# A nanobody against the helix and loop surface of a bacterial globin

A loop tryptophan, the largest of side chains, marks the site on this bacterial globin, with acidic and aliphatic residues on the helices nearby. All structures here are computed, and every statement about binding is inferred from them rather than measured.

Target sequence: MLTPRDLFLDSLERCAADEGFLPTFYRRFLASSREVRDKFRHTDFEQQNEMLLNSLRLVAAATAGAQRGLSELKERAKTHDRHHLNIRPQLYEFWRVAIVLTASEFDPLWSDTTEDAWNRILGTVIDHMVRHY

Starting nanobody: QVQLVESGGGLVQPGGSLRLSCAASGIDISKQNMGWYRQAPGKQRELVARSLPHGSTYYADSVKGRFTISRDNDKSTVYLQMNSLKPEDTAVYYCNIRTFNEERGKSEDSWGQGTQVTVSS

Folding the sequences together gives this model.
């Protein structure tokens, strides 16, 4: 029986096999609010694609206690807190909706079970980020 | 309100062909995740083919090379061309639209009533 982490990672790799996955996500996320656009106006998302994918892989591992995943999650919380990038907690919902919708469009095996796994993994990550804001 | 109506099912001999149609109303299908599922007696419903919003298609291993999904957005219709049919393909075939509810952050499925395909050995 696959865990939510396994379902999420399998789905992420199916999505990432299509080069359009992350660009579609970024476009959708930037369109979600003016505050998001302002925060990311100078970001070169093409250079950031592989970093985002690797961060997602590592933070999913953190839900199972893997040390490298926990270290990545701690680093993301620090860089996104009010003293650095200042990513306000409400922006994470825009992020979650954008990436889950995009994954649902790029994962041919998307199901209620896959969607639940994405929401559980991302919810854990977002909860951590919000707590350390 | 989304409504899906399948047609084109019937009785065929092994090796035969059928073309299923799914007429959609109440929604613009051009950017929707559309699929065909099937359910044989006593079995669980299974995914057969999917047409993704960005143009990619997916096929279950058991039908690859024999079935082709396509869509005509102007007619709000999705098709499943089924060739080289086998007795194992006997099932009720269902059309599916999967939409995303942004307020709930969740996908929602709409289903047709189904069309029977019977392949007699």
């Amino acid at each position: 029986m696959l865990t939510p982490r396994d379902l999420f990672l399998d789905s992420l790799e199916r999505c990432a096999a299509d080069e359009g996955f992350l660009p579609t996500f970024y476009r959708r996320f930037l369109a979600s609010s003016r505050e998001v656009r302002d925060k990311f106006r100078h970001t070169d998302f093409e250079q950031q694609n592989e970093m985002l994918l690797n961060s997602l892989r590592l933070v999913a591992a953190a839900t199972a206690g893997a040390q490298r995943g926990l270290s990545e999650l701690k680093e993301r919380a620090k860089t996104h807190d009010r003293h650095h990038l200042n990513i306000r907690p409400q922006l994470y919902e825009f992020w979650r909706v954008a990436i889950v919708l995009t994954a649902s469009e790029f994962d041919p095996l998307w199901s209620d079970t896959t969607e639940d796994a994405w929401n559980r993994i991302l919810g854990t990550v977002i909860d951590h980020m919000v707590r350390h804001y | 309100q989304v409504q899906l109506v399948e047609s084109g099912g019937g009785l065929v001999q092994p090796g035969g062909s059928l073309r299923l149609s799914c007429a959609a109303s109440g929604i613009d299908i051009s950017k929707q995740n559309m699929g065909w599922y099937r359910q044989a007696p006593g079995k669980q419903r299974e995914l057969v083919a999917r047409s993704l919003p960005h143009g990619s298609t997916y096929y279950a291993d058991s039908v690859k090379g024999r079935f082709t999904i396509s869509r005509d957005n102007d007619k709000s219709t999705v098709y499943l061309q089924m060739n080289s049919l086998k007795p194992e393909d006997t099932a009720v075939y269902y059309c599916n639209i999967r939409t995303f509810n942004e307020e709930r952050g969740k996908s929602e499925d709409s289903w047709g009533q189904g069309t029977q395909v019977t392949v007699s050995s």

Numbering is sequential along each chain, with no antibody scheme applied. Initially, the binder's CDR3 meets target W110 through R98 and S107, and target V100 and L101 through F100. CDR2 lies along target E105, F106, P108 and L109.

## The CDR loops and the acidic residues

It seems from the prediction that N33S/L52N/K106R is highly favorable to binding. In CDR1, S33 gives up the hydrogen bond from N33 to the target's S104 backbone and only grazes target E105. In CDR2, position 52 leaves target P108 to pack against E105 and hydrogen-bond to its backbone, while binder H54 also gains contact with E105. In CDR3, where K106 hardly reached target E115, R106 forms salt bridges with E115 and D116. Arginine's broad guanidinium suits neighboring carboxylates, but the credit cannot be divided among the mutations. All three are carried forward.

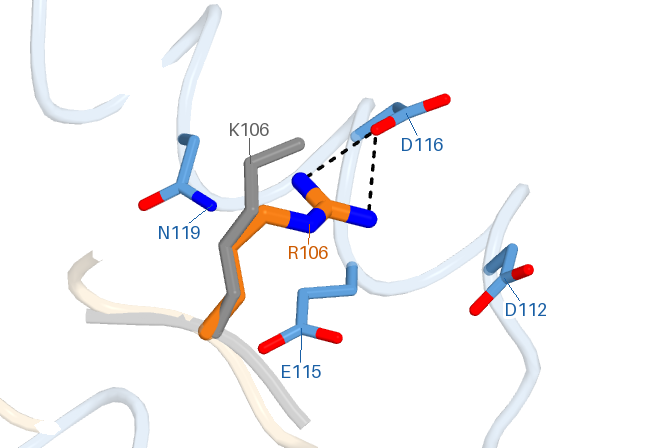
K106R near target D112, E115, D116 and N119, with the old side chain gray, the new one orange and target residues blue. Dashes in these pictures mark polar contacts in a single prediction; the description keeps to bonds found in a majority of the models.

Incorporating H54T/R98Y/E102H is predicted to reduce affinity sharply. The mutant cannot be placed reliably on the target. It alters binder H54, which hydrogen-bonds to target E105 and packs against it, T24 and F106, along with R98 and E102, which rest on target W110 and V97. Any of these changes could be responsible.

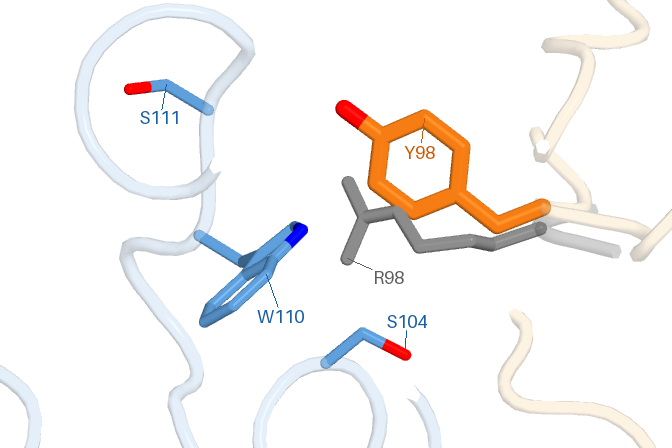
R98Y near target S104, W110 and S111, with the mutant laid onto the earlier design's pose.

The H54L mutant is set against the best design so far, and its predicted binding is far inferior. Leucine cannot make the imidazole's hydrogen bond to target E105 and lies against target R27 and R28 instead. Although binder S33 gains packing on E105, N52 and P53 lose interactions with it, and S56 loses its hydrogen bond to target D18. Histidine thus appears to help position CDR2 as a whole.

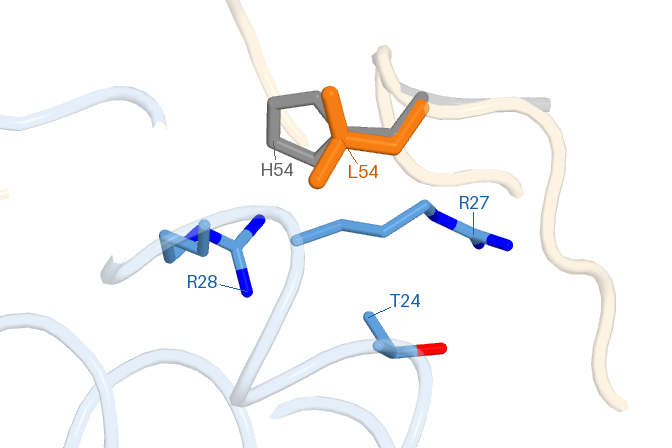
H54L near target T24, R27 and R28, with the old binder laid onto the new pose.

For Y58N/G105N/R106K, modelled binding is much lower. No dependable pose emerges. The mutant removes the binder's aromatic ring from target P108, adds a polar side chain where G105 skimmed target E115 and N119, and returns the salt-bridging R106 to lysine. These effects cannot be separated.

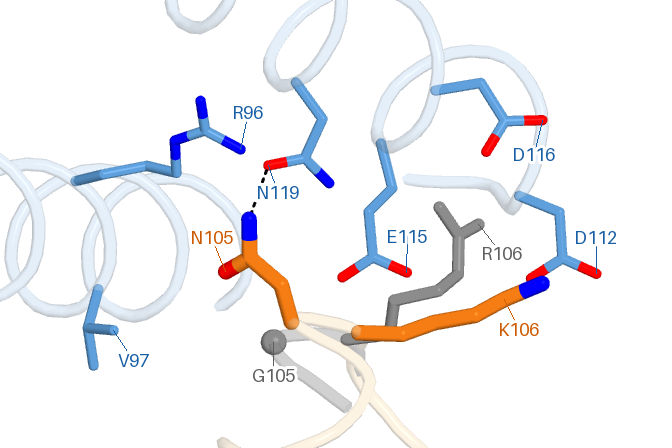
G105N and R106K near target R96, V97, D112, E115, D116 and N119.

## Contacts around target D18, V97 and F106

In the S56N mutant, the binder's predicted hold on the target is weaker. Both serine and asparagine at this CDR2 position hydrogen-bond to target D18, so the contacts do not explain the decline.

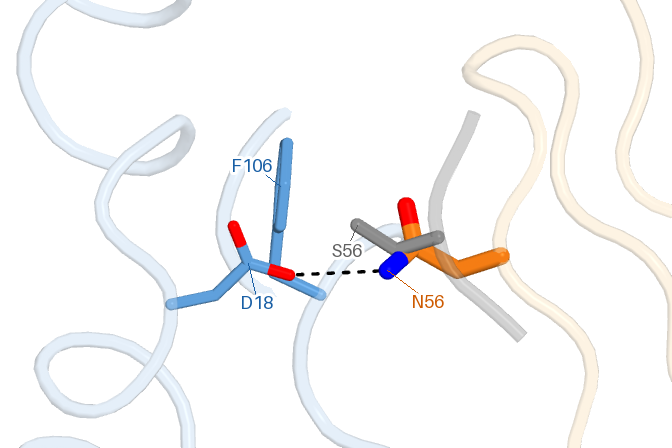
S56N near target D18 and F106.

The modelled interface of E102D is likely worse than that of the best design so far. Binder E102 packs against target V97, whereas aspartate, one methylene shorter, makes no steady contact. The salt bridge from binder R106 to target E115 also disappears. Since the charge is unchanged, reach is probably what matters.

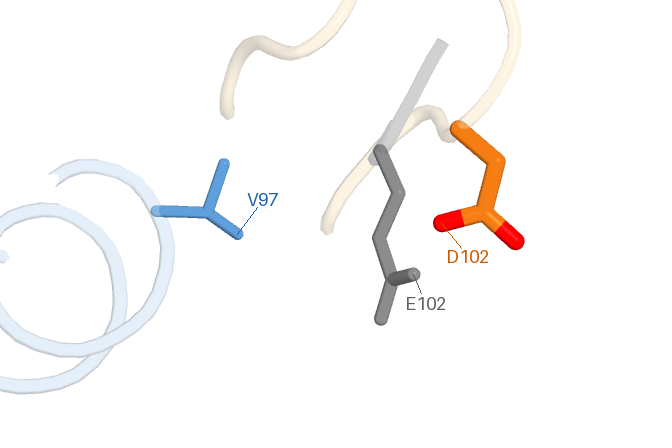
E102D near target V97.

It seems that R98K/E102D/R106Y, when modelled in the best design so far, is strongly unfavorable to binding. The complex has no credible pose. Besides the aspartate already tested alone, it replaces the binder's guanidinium against target W110 with an amine and removes the positive charge facing target E115 and D116.

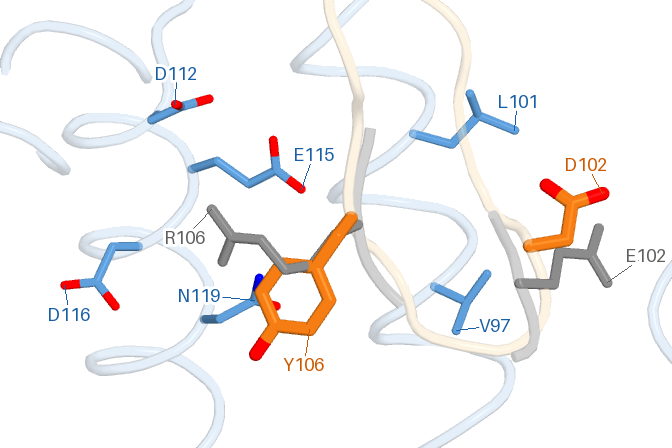
R106Y and E102D near target V97, L101, D112, E115, D116 and N119.

Incorporating H54T alone is expected to reduce affinity. Threonine keeps the packing on target F106 but loses the histidine's contacts with T24 and E105. Binder N52 trades its bond to the E105 backbone for one to target D18 and packs on F106, S33 settles against E105, and R106 loses its salt bridge to target E115. The short polar side chain costs less than leucine but apparently cannot span the same surface as histidine.

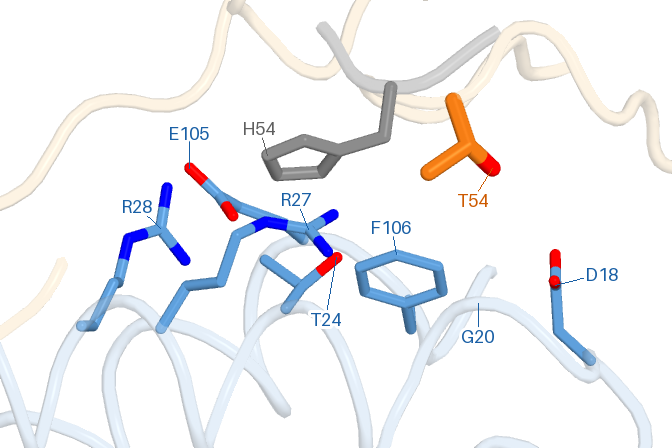
H54T near target D18, G20, T24, R27, R28, E105 and F106.

## The surface from target V100 to W110

The S33P/Y58I/R106S mutant is compared with the best design so far, and its computed binding is markedly inferior. Its placement on the target is uncertain. Proline may constrain CDR1, isoleucine lacks the flat face that binder Y58 offers target P108, and serine cannot form salt bridges with target E115 and D116.

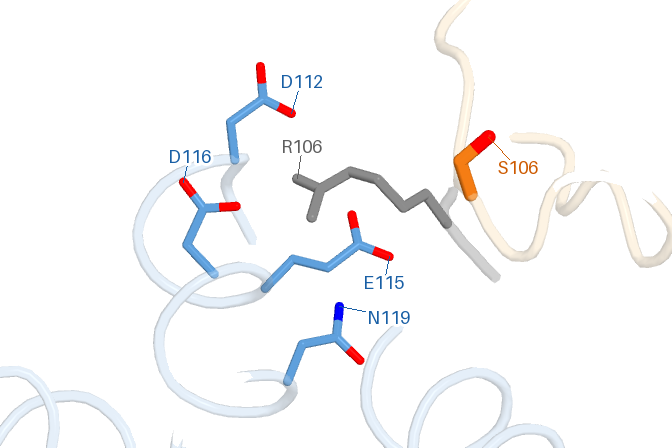
R106S near target D112, E115, D116 and N119, with the mutant laid onto the earlier design's pose.

For R98L/F100Y/R106N, predicted binding is far lower. No convincing complex results. Both binder arginines lose their charge, and F100, which packed against target V97, V100 and L101, gains a hydroxyl. A polar group may suit that aliphatic patch poorly, though this mutant does not test it in isolation.

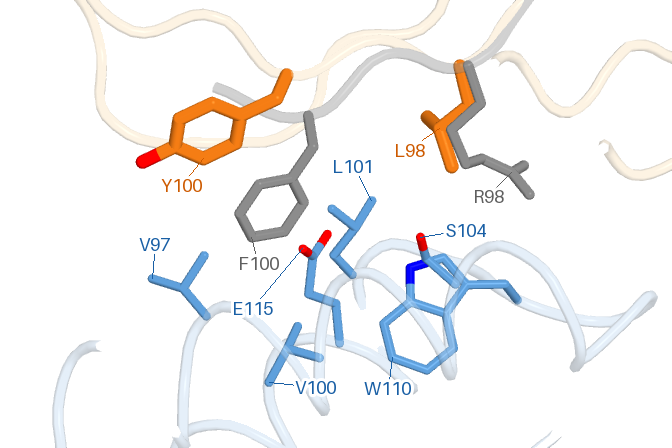
F100Y and R98L near target V97, V100, L101, S104, W110 and E115, with the mutant laid onto the earlier design's pose.

In the S33A mutant, the modelled hold on the target is much weaker. Binder position 33 only brushes target E105 with or without its hydroxyl, so the contacts leave this large loss unexplained.

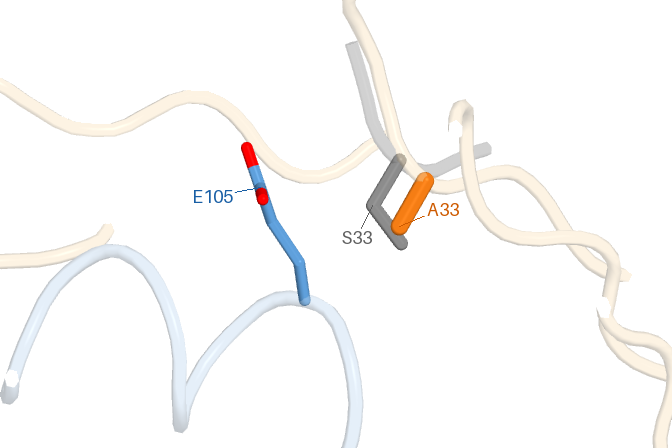
S33A near target E105.

The predicted interface of Q32K/N52L/N101D is about as good as that of the best design so far. Binder positions 32 and 101 make no steady target contact before or after. Leucine at 52 gives up the hydrogen bond to the target's E105 backbone and returns to P108, suggesting that nonpolar packing can substitute, at least in this combination. The mutations are not kept.

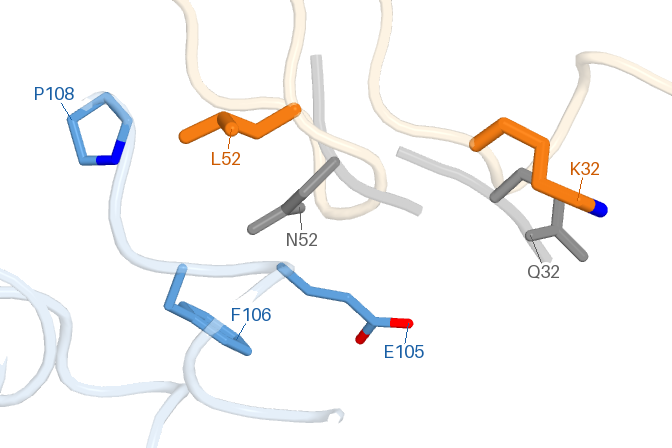
N52L and Q32K near target E105, F106 and P108.

It seems from the model that N52S/H54T/R104Y is unfavorable to binding. Binder S52 and T54 both leave target E105, hydrogen-bonding to D18 and packing on F106, while position 104 still makes no steady contact. Binder S33 gains packing and a backbone hydrogen bond at E105, and P53 meets F106, but R106 loses its salt bridge to target E115. As with H54T alone, the rearranged contacts do not appear to compensate.

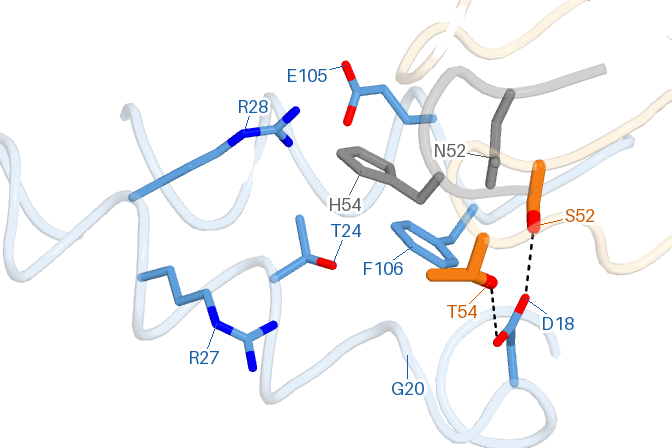
H54T and N52S near target D18, G20, T24, R27, R28, E105 and F106.

## The helical face and its neighboring loop

Incorporating G105V is predicted to boost affinity. Glycine at this CDR3 position made only glancing contact with target E115 and N119. Valine packs against target R96, V97 and V100, with a backbone hydrogen bond to N119. A compact hydrophobic side chain plausibly fills space that glycine left empty, and the mutation is carried forward.

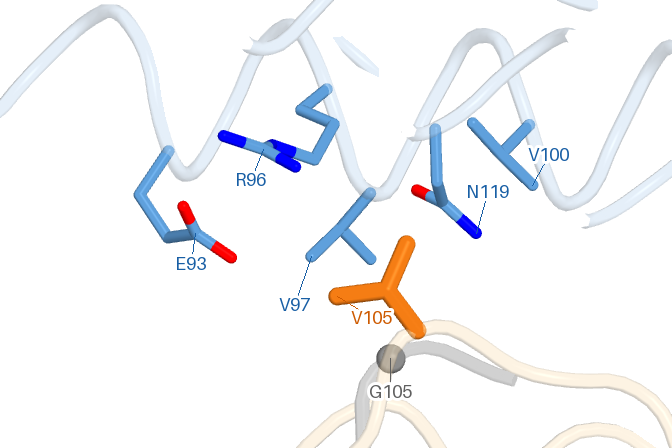
G105V near target E93, R96, V97, V100 and N119.

The R98Y mutant is set against the best design so far, now containing V105, and its predicted binding is far inferior. Tyrosine hydrogen-bonds to the backbone of target W110 but loses the arginine's packing on that residue. Arginine's length and charge may both suit a tryptophan with acidic neighbors.

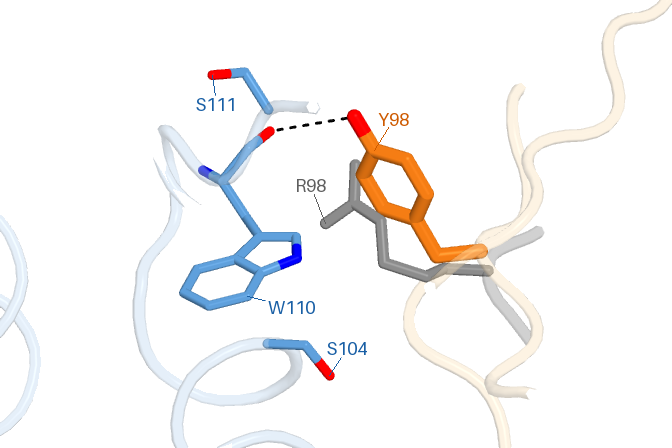
R98Y near target S104, W110 and S111.

For N52E, computed binding is much lower. No reliable pose is found. Binder N52 donated a hydrogen bond to the backbone of target E105, whereas glutamate brings a negative charge toward that acidic residue. Repulsion would fit the milder outcomes of mutants carrying neutral leucine or serine here.

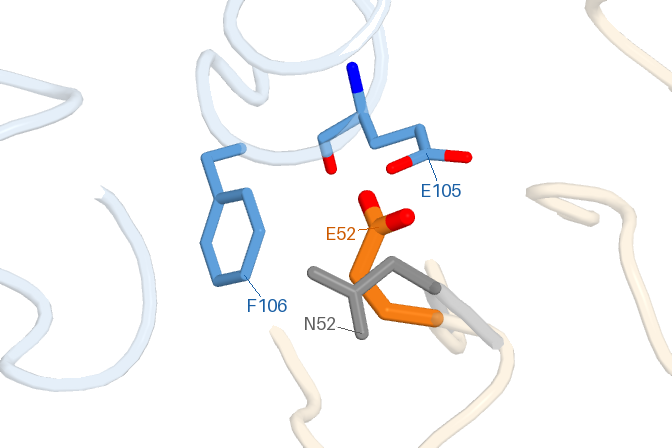
N52E near target E105 and F106, with the mutant laid onto the earlier design's pose.

In the R98I/V105W/R106K mutant, the binder's expected hold is far weaker. The pose is again unresolved. Tryptophan may be too large for the space valine occupies against target R96, V97 and V100, but the arginines facing target W110, E115 and D116 are replaced at the same time.

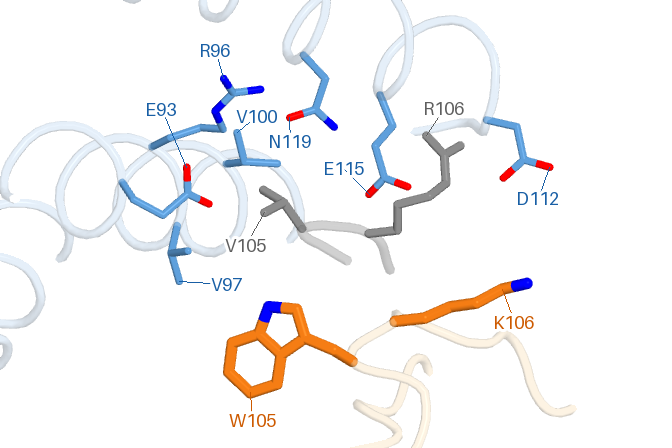
V105W and R106K near target E93, R96, V97, V100, D112, E115 and N119, with the mutant laid onto the earlier design's pose.

## The whole interface

The best design overall carries N33S/L52N/G105V/K106R. It has a confidently modelled interface and is predicted to bind far better than the starting nanobody.

Final nanobody: QVQLVESGGGLVQPGGSLRLSCAASGIDISKQSMGWYRQAPGKQRELVARSNPHGSTYYADSVKGRFTISRDNDKSTVYLQMNSLKPEDTAVYYCNIRTFNEERVRSEDSWGQGTQVTVSS

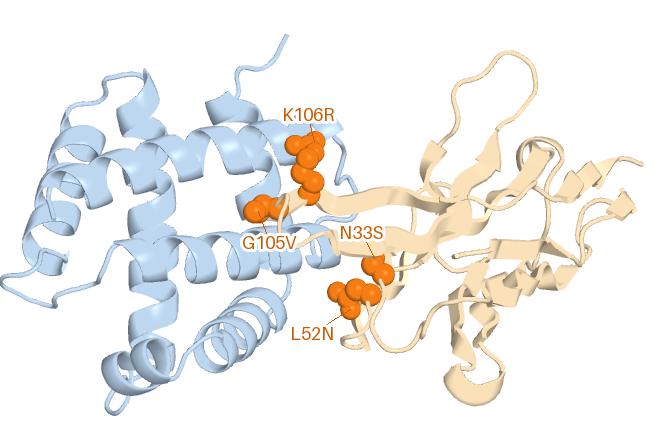
The final complex, with the target pale blue, the binder pale orange and side chains that differ from the start as orange spheres.

In CDR3, the predictions favor a compact hydrophobic residue at 105 against target R96, V97 and V100, arginine at 98 against W110, and the reach of glutamate at 102 toward V97. Binder F100 covers target V100 and L101, S107 hydrogen-bonds to W110 and E115, and R106 pairs with E115 and D116, although none of these three is tested alone.

In CDR2, they favor histidine at 54 across target T24, E105 and F106, serine at 56 beside D18, and a neutral asparagine or perhaps leucine at 52. Binder Y58, also untested alone, joins framework L47 and CDR2 R50 around target P108. In CDR1, serine at 33 is preferred to alanine. The predictions argue against negative charge facing target E105, shortening binder E102, and replacing binder H54 or R98, even when the replacement finds contacts of its own.